# Nanobody mutations against an acyl carrier protein

The target was acyl carrier protein from Pseudomonadota.

Target sequence: MTDTTARVEAAIRAALGTIKPASADIDGDADLALVAGLDSVEVMDLVMEIEDRLDVSIPVESLAEASTVNQLRTGICRLIDGGAPAGPA

Starting nanobody, numbered sequentially along the chain: EVQLVESGGGLVQAGGSLRLFCAASGFTVSTSDIAWLRQAPGKRREWVALINSGGVLHYADSVKDRFTISRDNAKNTVSLQMNSLKPEDTAIYFCARISEGFRFLWGQGTQVTVSS

This is the structural model for those sequences.
């Protein structure tokens, strides 16, 4: 339990609330495309809204495997915690 | 093996036009949702245009009426006609296939530079 995890979760949920209000409280393990019914424009808008709320840039490859809120949170947390020069040498 | 390859980028003067191409292999563009996105230096990616599997077109407000997305089913390509280009259109342009969840298939991108 970290401030980053909570901050990322809140940003994802807030972005969902903006893009697809009925899905703001979706189960963290539910498939977003199937259960929330996001179309391709909504998916693009969701990612960009998350970036804006967290003030980060999400590399296109970082989310390729994600399909749930929990998977998005994990991927974005890894980006924030490890993506700032990963192993900064 | 699924793949997207962008081409057609280059240097163009403000007010000019350029046409980008996105060639797909391993899947059919006519039944896919394909988007163009762009990323300017120091900025986040933004979506620019999308053609969905049903043929419905979507554009970001910043490019509406200047850019046109189209699909060539025979060549299995999607293209982006960019007219009235502005320096702020300078970016790397990517095409992407959007699948369930956030399963984006991305190309390597093609650079577009608009000089004043």
């Amino acid at each position: 339990m970290t401030d980053t995890t909570a901050r990322v979760e809140a940003a994802i949920r807030a972005a969902l609330g903006t893009i697809k209000p009925a899905s703001a409280d979706i189960d963290g393990d539910a498939d977003l495309a199937l259960v929330a019914g996001l179309d391709s424009v909504e998916v693009m808008d969701l990612v960009m809204e998350i970036e804006d709320r967290l003030d980060v840039s999400i590399p296109v490859e970082s989310l390729a495997e994600a399909s749930t809120v929990n998977q998005l949170r994990t991927g974005i947390c890894r980006l924030i915690d490890g993506g700032a020069p990963a192993g900064p040498a | 093996e699924v793949q997207l390859v962008e081409s057609g980028g280059g240097l163009v003067q403000a007010g000019g036009s350029l046409r980008l191409f996105c060639a797909a292999s391993g899947f059919t563009v006519s039944t896919s949702d394909i988007a163009w996105l762009r990323q300017a230096p120091g900025k986040r990616r933004e979506w620019v245009a999308l053609i969905n599997s049903g043929g419905v077109l979507h554009y970001a407000d910043s490019v509406k009426d200047r850019f046109t997305i189209s699909r060539d089913n025979a060549k299995n390509t999607v293209s982006l006609q960019m007219n009235s280009l502005k320096p702020e259109d300078t970016a790397i342009y990517f095409c992407a296939r959007i699948s369930e969840g956030f399963r984006f298939l991305w190309g390597q991108g093609t650079q577009v530079t608009v000089s004043s």

Every structure and binding outcome described here was a computed prediction, not a measurement.

## D33H + E100V

With D33H + E100V introduced, the predicted verdict was impaired binding. In the starting design, CDR1 Asp33 hydrogen-bonded to target Ser40, while CDR3 Glu100 only grazed target Ala33. The candidate could not be placed reliably on the target. Histidine may have disturbed the Ser40 bond, but its effect was inseparable from the valine's. The starting design remained the running best.

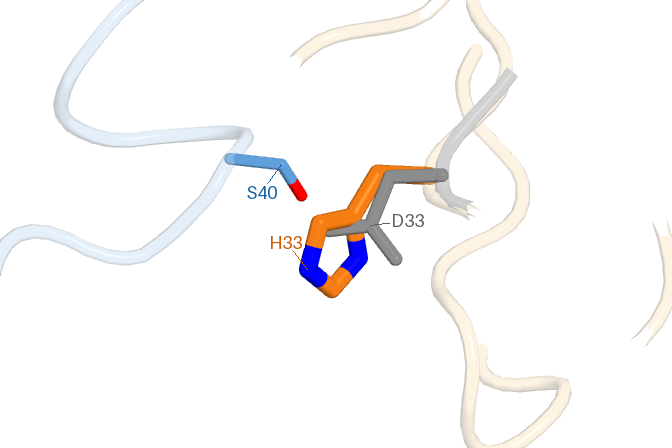
D33H near target Ser40, with the old side chain gray, the new one orange and target residues blue. Only one of the repeated predictions is pictured each time, with dashes for its possible hydrogen bonds; the text goes by what most predictions agree on, which may be fewer bonds.

## G101I + F104W

The verdict on G101I + F104W was improved predicted binding. In CDR3, Gly101 had scarcely reached the target, whereas Ile101 packed against target Leu32, Ala33 and Val43. Trp104 kept the phenylalanine's contacts with target Val43 and Met44 and added Val47 and Val60.

The larger side chains probably covered more nonpolar surface, outweighing the loss of binder Arg44's hydrogen bond to the target Val56 backbone and binder Phe102's contacts with target Leu32 and Val43. Both mutations entered the running best.

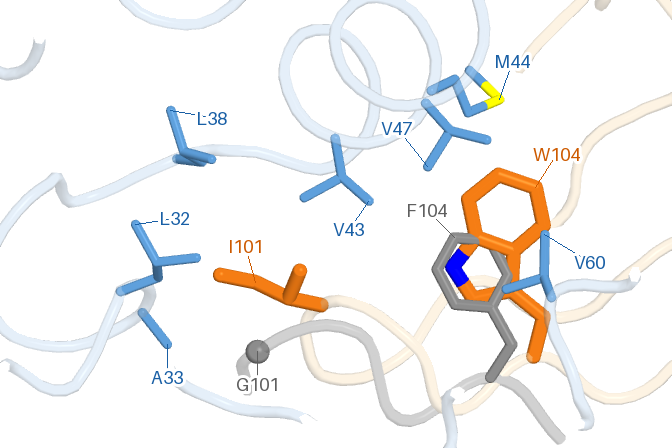
G101I + F104W among target Leu32, Ala33, Val43, Met44, Val47 and Val60.

## L50A + F102V

Incorporating L50A + F102V was predicted to reduce affinity sharply. CDR2 Leu50 had rested on target Ser40 and Met44, and CDR3 Phe102 on target Val47, Val60, Leu63 and Leu72. Shrinking both may have removed too much packing at once, though no dependable pose emerged to show it. Neither was kept.

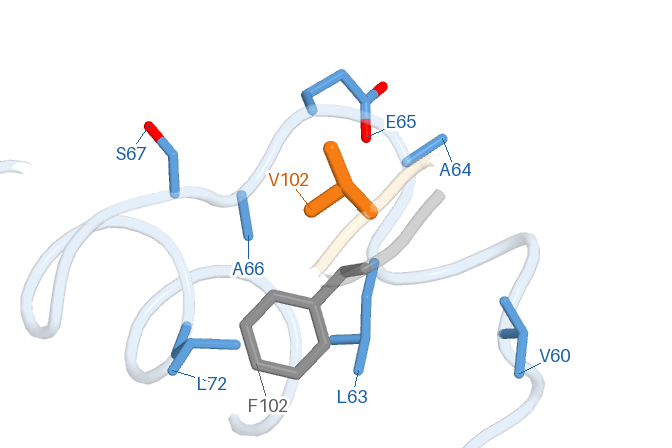
F102V near target Val60, Leu63, Ala64 and Leu72.

## L50V + F102Y

With L50V + F102Y in place, binding was expected to weaken. Val50 kept target Met44 but lost Ser40. Tyr102 gave up the phenylalanine's hydrophobic contacts and touched only target Ala64, perhaps because its hydroxyl was hard to bury there. Binder Arg44 gained packing against target Asp55, but the running best stood.

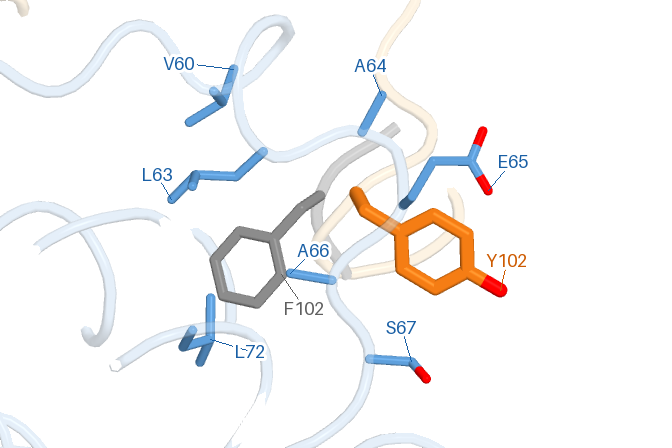
F102Y near target Val60, Leu63, Ala64 and Leu72.

## F102W + R103S

The computed verdict on F102W + R103S was essentially unchanged binding. Trp102 lost target Val60, kept Val47, Leu63 and Leu72, added Leu46, Ala64 and Ala66, and hydrogen-bonded to the Ala66 backbone. Next door in CDR3, Arg103 had packed on target Ala64 and bonded to its backbone, while Ser103 made no lasting contact. Gain and loss may have cancelled, and the pair was not adopted.

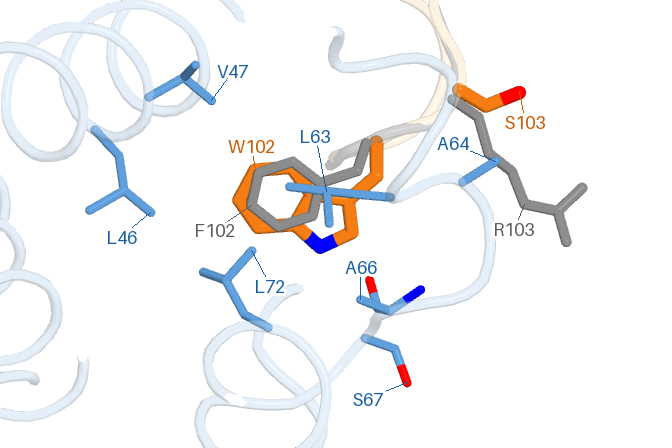
F102W + R103S beside target Leu46, Val47, Leu63, Ala64, Ala66 and Leu72.

## S32N + F102N

Incorporating S32N + F102N boosted predicted affinity. CDR1 position 32 had no steady contact with either side chain. Asn102 left the phenylalanine's hydrophobic patch for target Ala64, Ala66 and Ser67, a more polar edge where an amide could plausibly sit.

Binder Ile98 gained a backbone hydrogen bond to target Ser40 and packing on Val43, and binder Glu100 settled against target Ala33. The benefit may therefore have come from CDR3 reseating, although neither mutation was tested alone. This candidate became the running best.

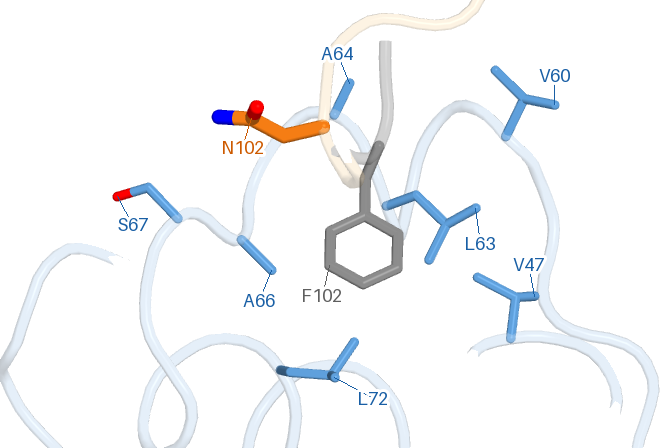
F102N among target Val47, Leu63, Ala64, Ala66, Ser67 and Leu72.

## D33N + I101V

When D33N + I101V was introduced, the prediction was a severe impairment, with no trustworthy pose. Asp33 had bonded to target Ser40, and Ile101 by then lay against target Val43 and Val47. Asparagine removed a charge and valine a methylene group. Either might have loosened the fit, and both were discarded.

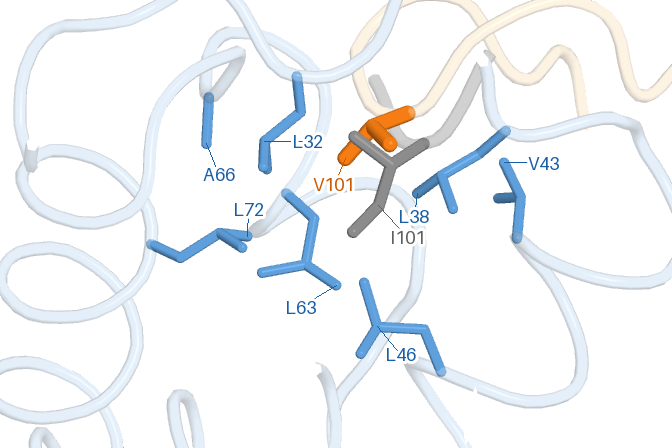
I101V near target Leu32, Val43, Leu63 and Leu72.

## A35Y + E100Y

The verdict on A35Y + E100Y was greatly reduced predicted binding. CDR1 Ala35 had sat against target Met44, and Glu100 against target Ala33. The rings may have been too bulky for these sites, but the modelled complex was too uncertain to locate a clash. The running best was retained.

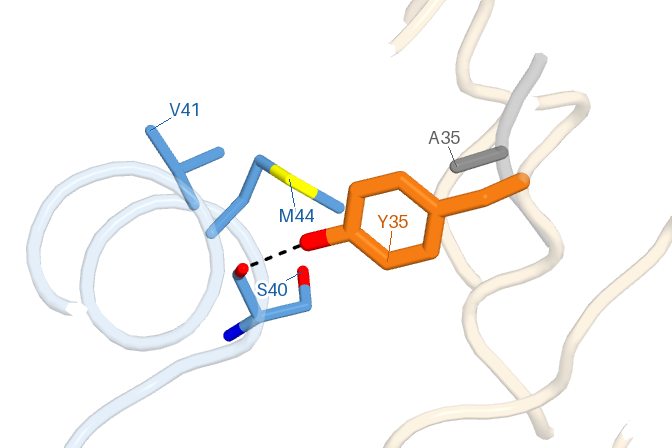
A35Y beside target Ser40, Val41 and Met44.

## E100D + W104F

Incorporating E100D + W104F was expected to cut affinity heavily. Glu100 had touched target Ala33, and Trp104 had spanned target Val43, Met44 and Leu63. The candidate lacked a credible pose. Both replacements kept the chemical class but shortened the reach, suggesting that size mattered at one or both positions. Neither was carried forward.

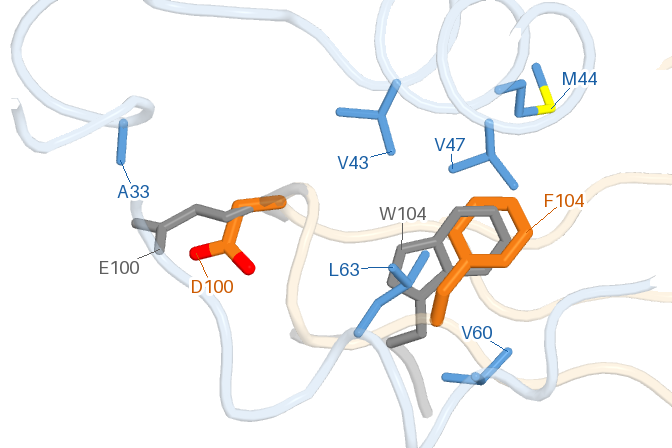
E100D + W104F near target Ala33, Val43, Met44 and Leu63.

## L50I + N102V

With L50I + N102V introduced, modelled binding was badly impaired. Leu50 had contacted target Met44, and Asn102 target Ala64, Ala66 and Ser67. Both new residues branch close to the backbone, which might have hindered those fits, but no reliable arrangement was found. The pair was dropped.

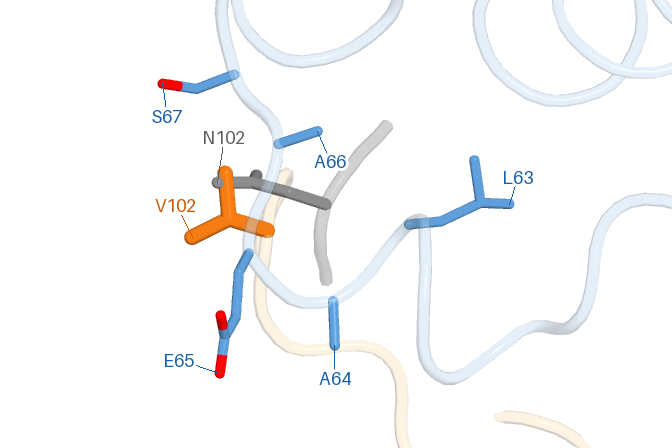
N102V near target Ala64, Ala66 and Ser67.

## I98V + I101L

The predicted verdict on I98V + I101L was much weaker binding. Val98 preserved the backbone hydrogen bond to target Ser40 and the packing on Met44, but no longer packed on Ser40 or Val43. Leu101 held target Val43 and lost Val47, while binder Asn102 lost target Ala66. Hydrophobicity alone apparently did not suffice without the right length and branching, so both isoleucines stayed.

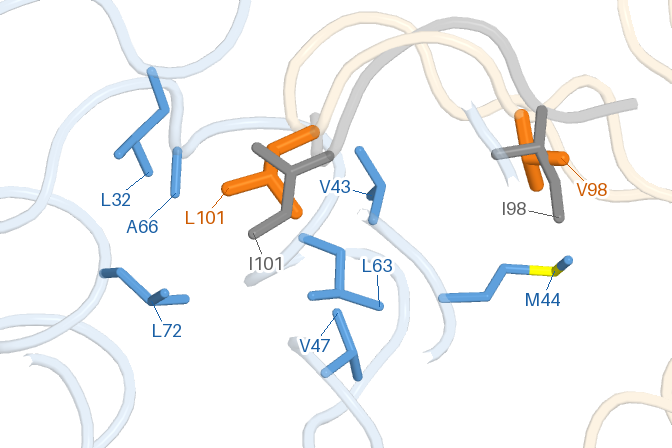
I98V + I101L among target Val43, Met44, Val47 and Ala66.

## I101F + N102Y

Incorporating I101F + N102Y lowered predicted affinity greatly. Phe101 abandoned target Val43 and Val47 and merely brushed Ala33 and Ala64. Tyr102 kept target Ser67 and formed a backbone-to-backbone hydrogen bond with Ala64, but lost the packing on Ala64 and Ala66. The adjacent rings seemed unable to seat the loop as closely, and the running best was unchanged.

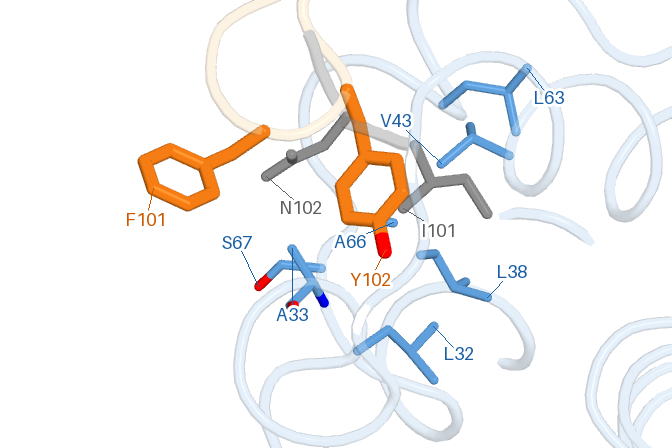
I101F + N102Y near target Ala33, Val43, Ala66 and Ser67.

## E100Q + I101D

Once E100Q + I101D was introduced, the computed result was impaired binding. Gln100 traded packing on target Ala33 for a hydrogen bond to Ser40. Asp101 held no steady contact, as might be expected of a carboxylate replacing a residue that lay against valines. Binder Ile98 also lost its Ser40 bond and Val43 contact on the target, and binder Trp104 lost target Leu63. The candidate was set aside.

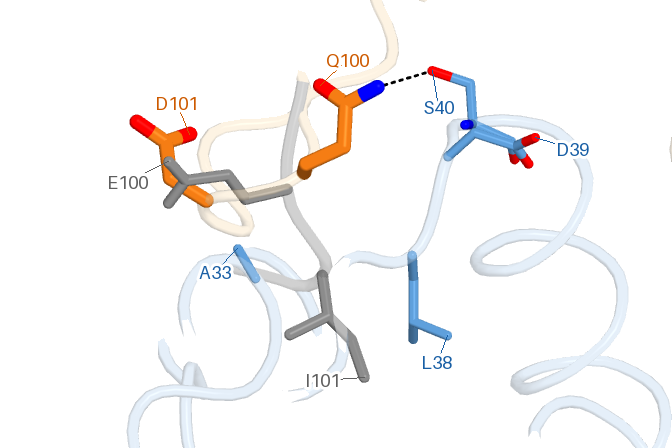
E100Q + I101D near target Ala33, Asp39 and Ser40, with the old binder laid onto the new pose.

## L50Y + N102A

The verdict on L50Y + N102A was a steep fall in predicted binding. Tyrosine added bulk where Leu50 had met target Met44, and alanine removed the amide from beside target Ala64, Ala66 and Ser67. With the pose unresolved, contacts could not explain the result. Neither mutation was kept.

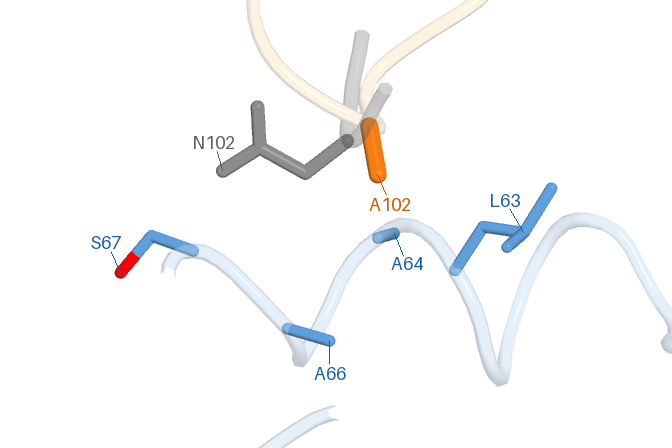
N102A near target Ala64, Ala66 and Ser67, with the variant laid onto the earlier design's pose.

## I101V + N102Q

Incorporating I101V + N102Q was predicted to reduce affinity markedly. Val101 lost target Val43 and Val47 and only skimmed Ala33. Gln102 made just glancing contact with target Ala64 and Glu65. Although binder Arg103 gained packing on target Ala64, small changes in length appeared enough to unseat the loop tip. The running best stood.

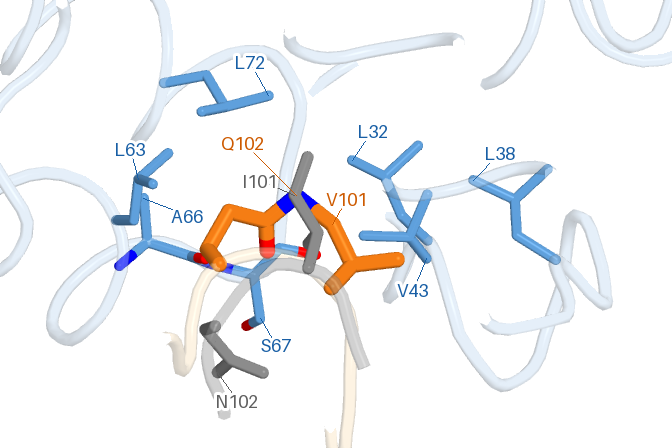
I101V + N102Q near target Val43, Leu63, Ala66 and Ser67.

## A35L + L50E

With A35L + L50E introduced, the predicted verdict was a large improvement. Both positions had contacted target Met44. Now Leu35 packed on target Ser40 and Glu50 on target Val41, while framework Leu37 picked up Met44. Binder Ile101 extended to target Leu63 and Leu72. In exchange, binder Trp47, His58 and Trp104 lost target Met48, Val41 and Val43, respectively.

Glu50 showed no salt bridge, so the gain more likely reflected repacking that seated Ile101 deeper. The individual contributions were not separated, and both mutations joined the running best.

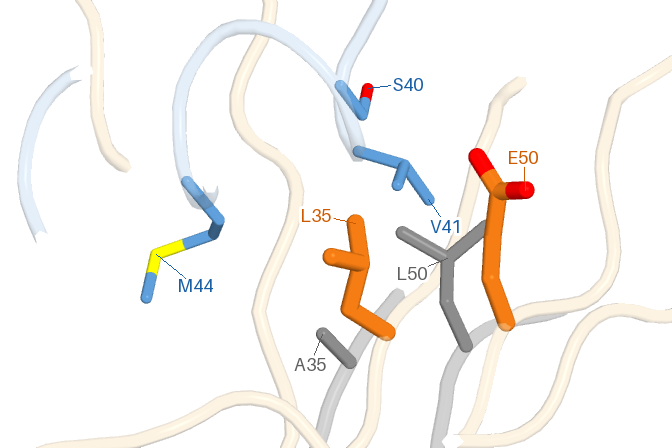
A35L + L50E beside target Ser40, Val41 and Met44.

## I98V + I101G

The verdict on I98V + I101G was far poorer predicted binding. Val98 touched only target Ser40, losing the backbone bond to it and the packing on Val43 and Met44. Gly101 surrendered target Val43, Val47, Leu63 and Leu72, just brushing Asp31 and Ser67.

Binder Glu50 gained a hydrogen bond to target Ser40 and binder His58 regained target Val41, but binder Leu35, Arg44 and Glu100 shed contacts. The peripheral gains probably could not replace the hydrophobic core, and the pair was rejected.

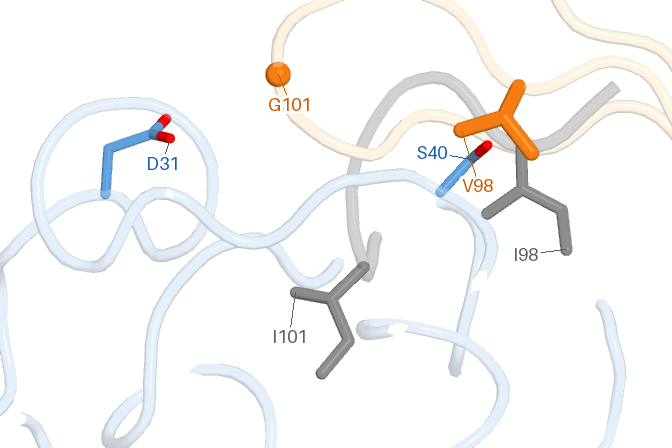
I98V + I101G near target Asp31 and Ser40, with the old binder laid onto the new pose.

## I98M + I101K

Incorporating I98M + I101K was expected to weaken affinity severely, and the pose shifted. Met98 packed only on target Ser40, without the backbone bond. Lys101 found no stable contact, presumably because its charge suited the isoleucine's nonpolar site poorly. Binder Asn102 moved from target Ala64 and Ala66 to Ala33, which binder Glu100 lost. Binder Glu50 and Trp104 gained contacts with target Ser40, but the running best held.

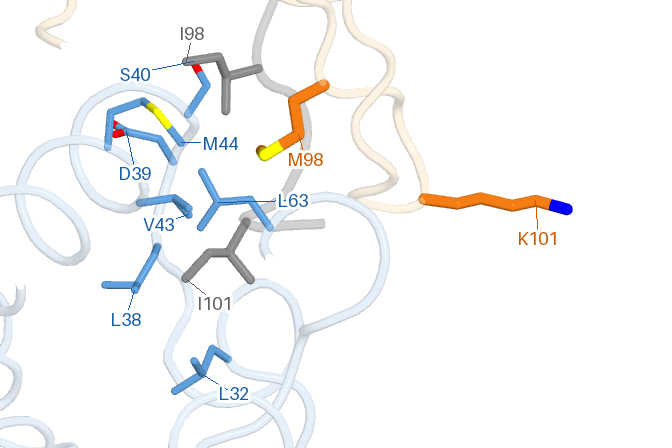
I98M + I101K near target Ser40, Val43, Met44 and Leu63.

## D33N + I98T

With D33N + I98T in place, predicted binding was greatly impaired and the pose uncertain. Asp33 and the Ile98 backbone had both hydrogen-bonded to target Ser40. Altering both may have undermined that anchor, with threonine also offering less nonpolar surface to target Val43 and Met44. Neither mutation was adopted.

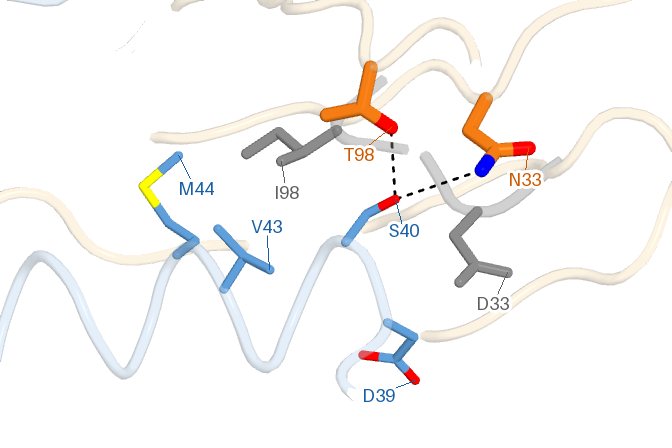
D33N + I98T near target Asp39, Ser40, Val43 and Met44.

## The final design and the target's preferences

The best design overall carried S32N + A35L + L50E + G101I + F102N + F104W. It had a confidently modelled interface and was predicted to bind far better than the start.

Final sequence: EVQLVESGGGLVQAGGSLRLFCAASGFTVSTNDILWLRQAPGKRREWVAEINSGGVLHYADSVKDRFTISRDNAKNTVSLQMNSLKPEDTAIYFCARISEINRWLWGQGTQVTVSS

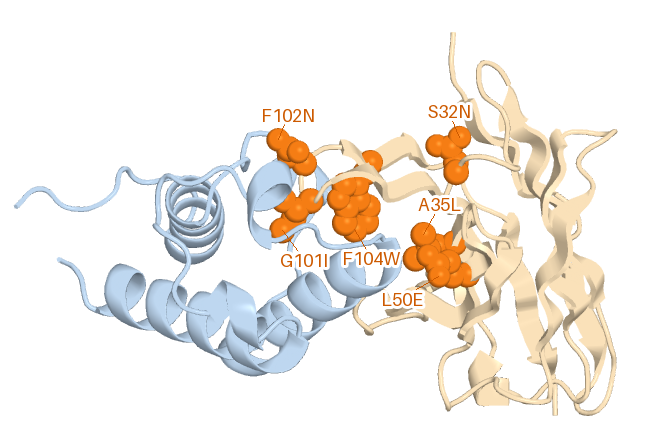
The whole final complex, with the target pale blue, the binder pale orange and side chains that differ from the start as orange spheres.

The predictions favored closely fitted hydrophobic side chains from CDR3 against the target's helices: Ile98 on target Val43 and Met44, Ile101 on target Val43, Val47, Leu63 and Leu72, and Trp104 on target Met44, Val60 and Leu63. Around this core they favored a compact amide, Asn102, hydrogen-bonded to target Ser67, and Asp33 and the Ile98 backbone bonded to target Ser40. Binder Leu35 and Glu50 were favored as a pair against target Ser40 and Val41.

The framework, never mutated, supplied the charge complement. Its Arg44 formed salt bridges with target Asp52 and Asp55, and its Arg45 with target Glu51. Binder Trp47 bonded to target Asp45 and covered Val41 and Met44, and binder Trp106 rested on target Val60.

The predictions argued against replacing Ile98 or Ile101, even conservatively, and against charge at binder position 101. Candidates that replaced Asp33, Glu100 or Asn102, or shrank Trp104, also fared worse. Because mutations always came in pairs, these preferences were inferences, best supported where several different pairs agreed.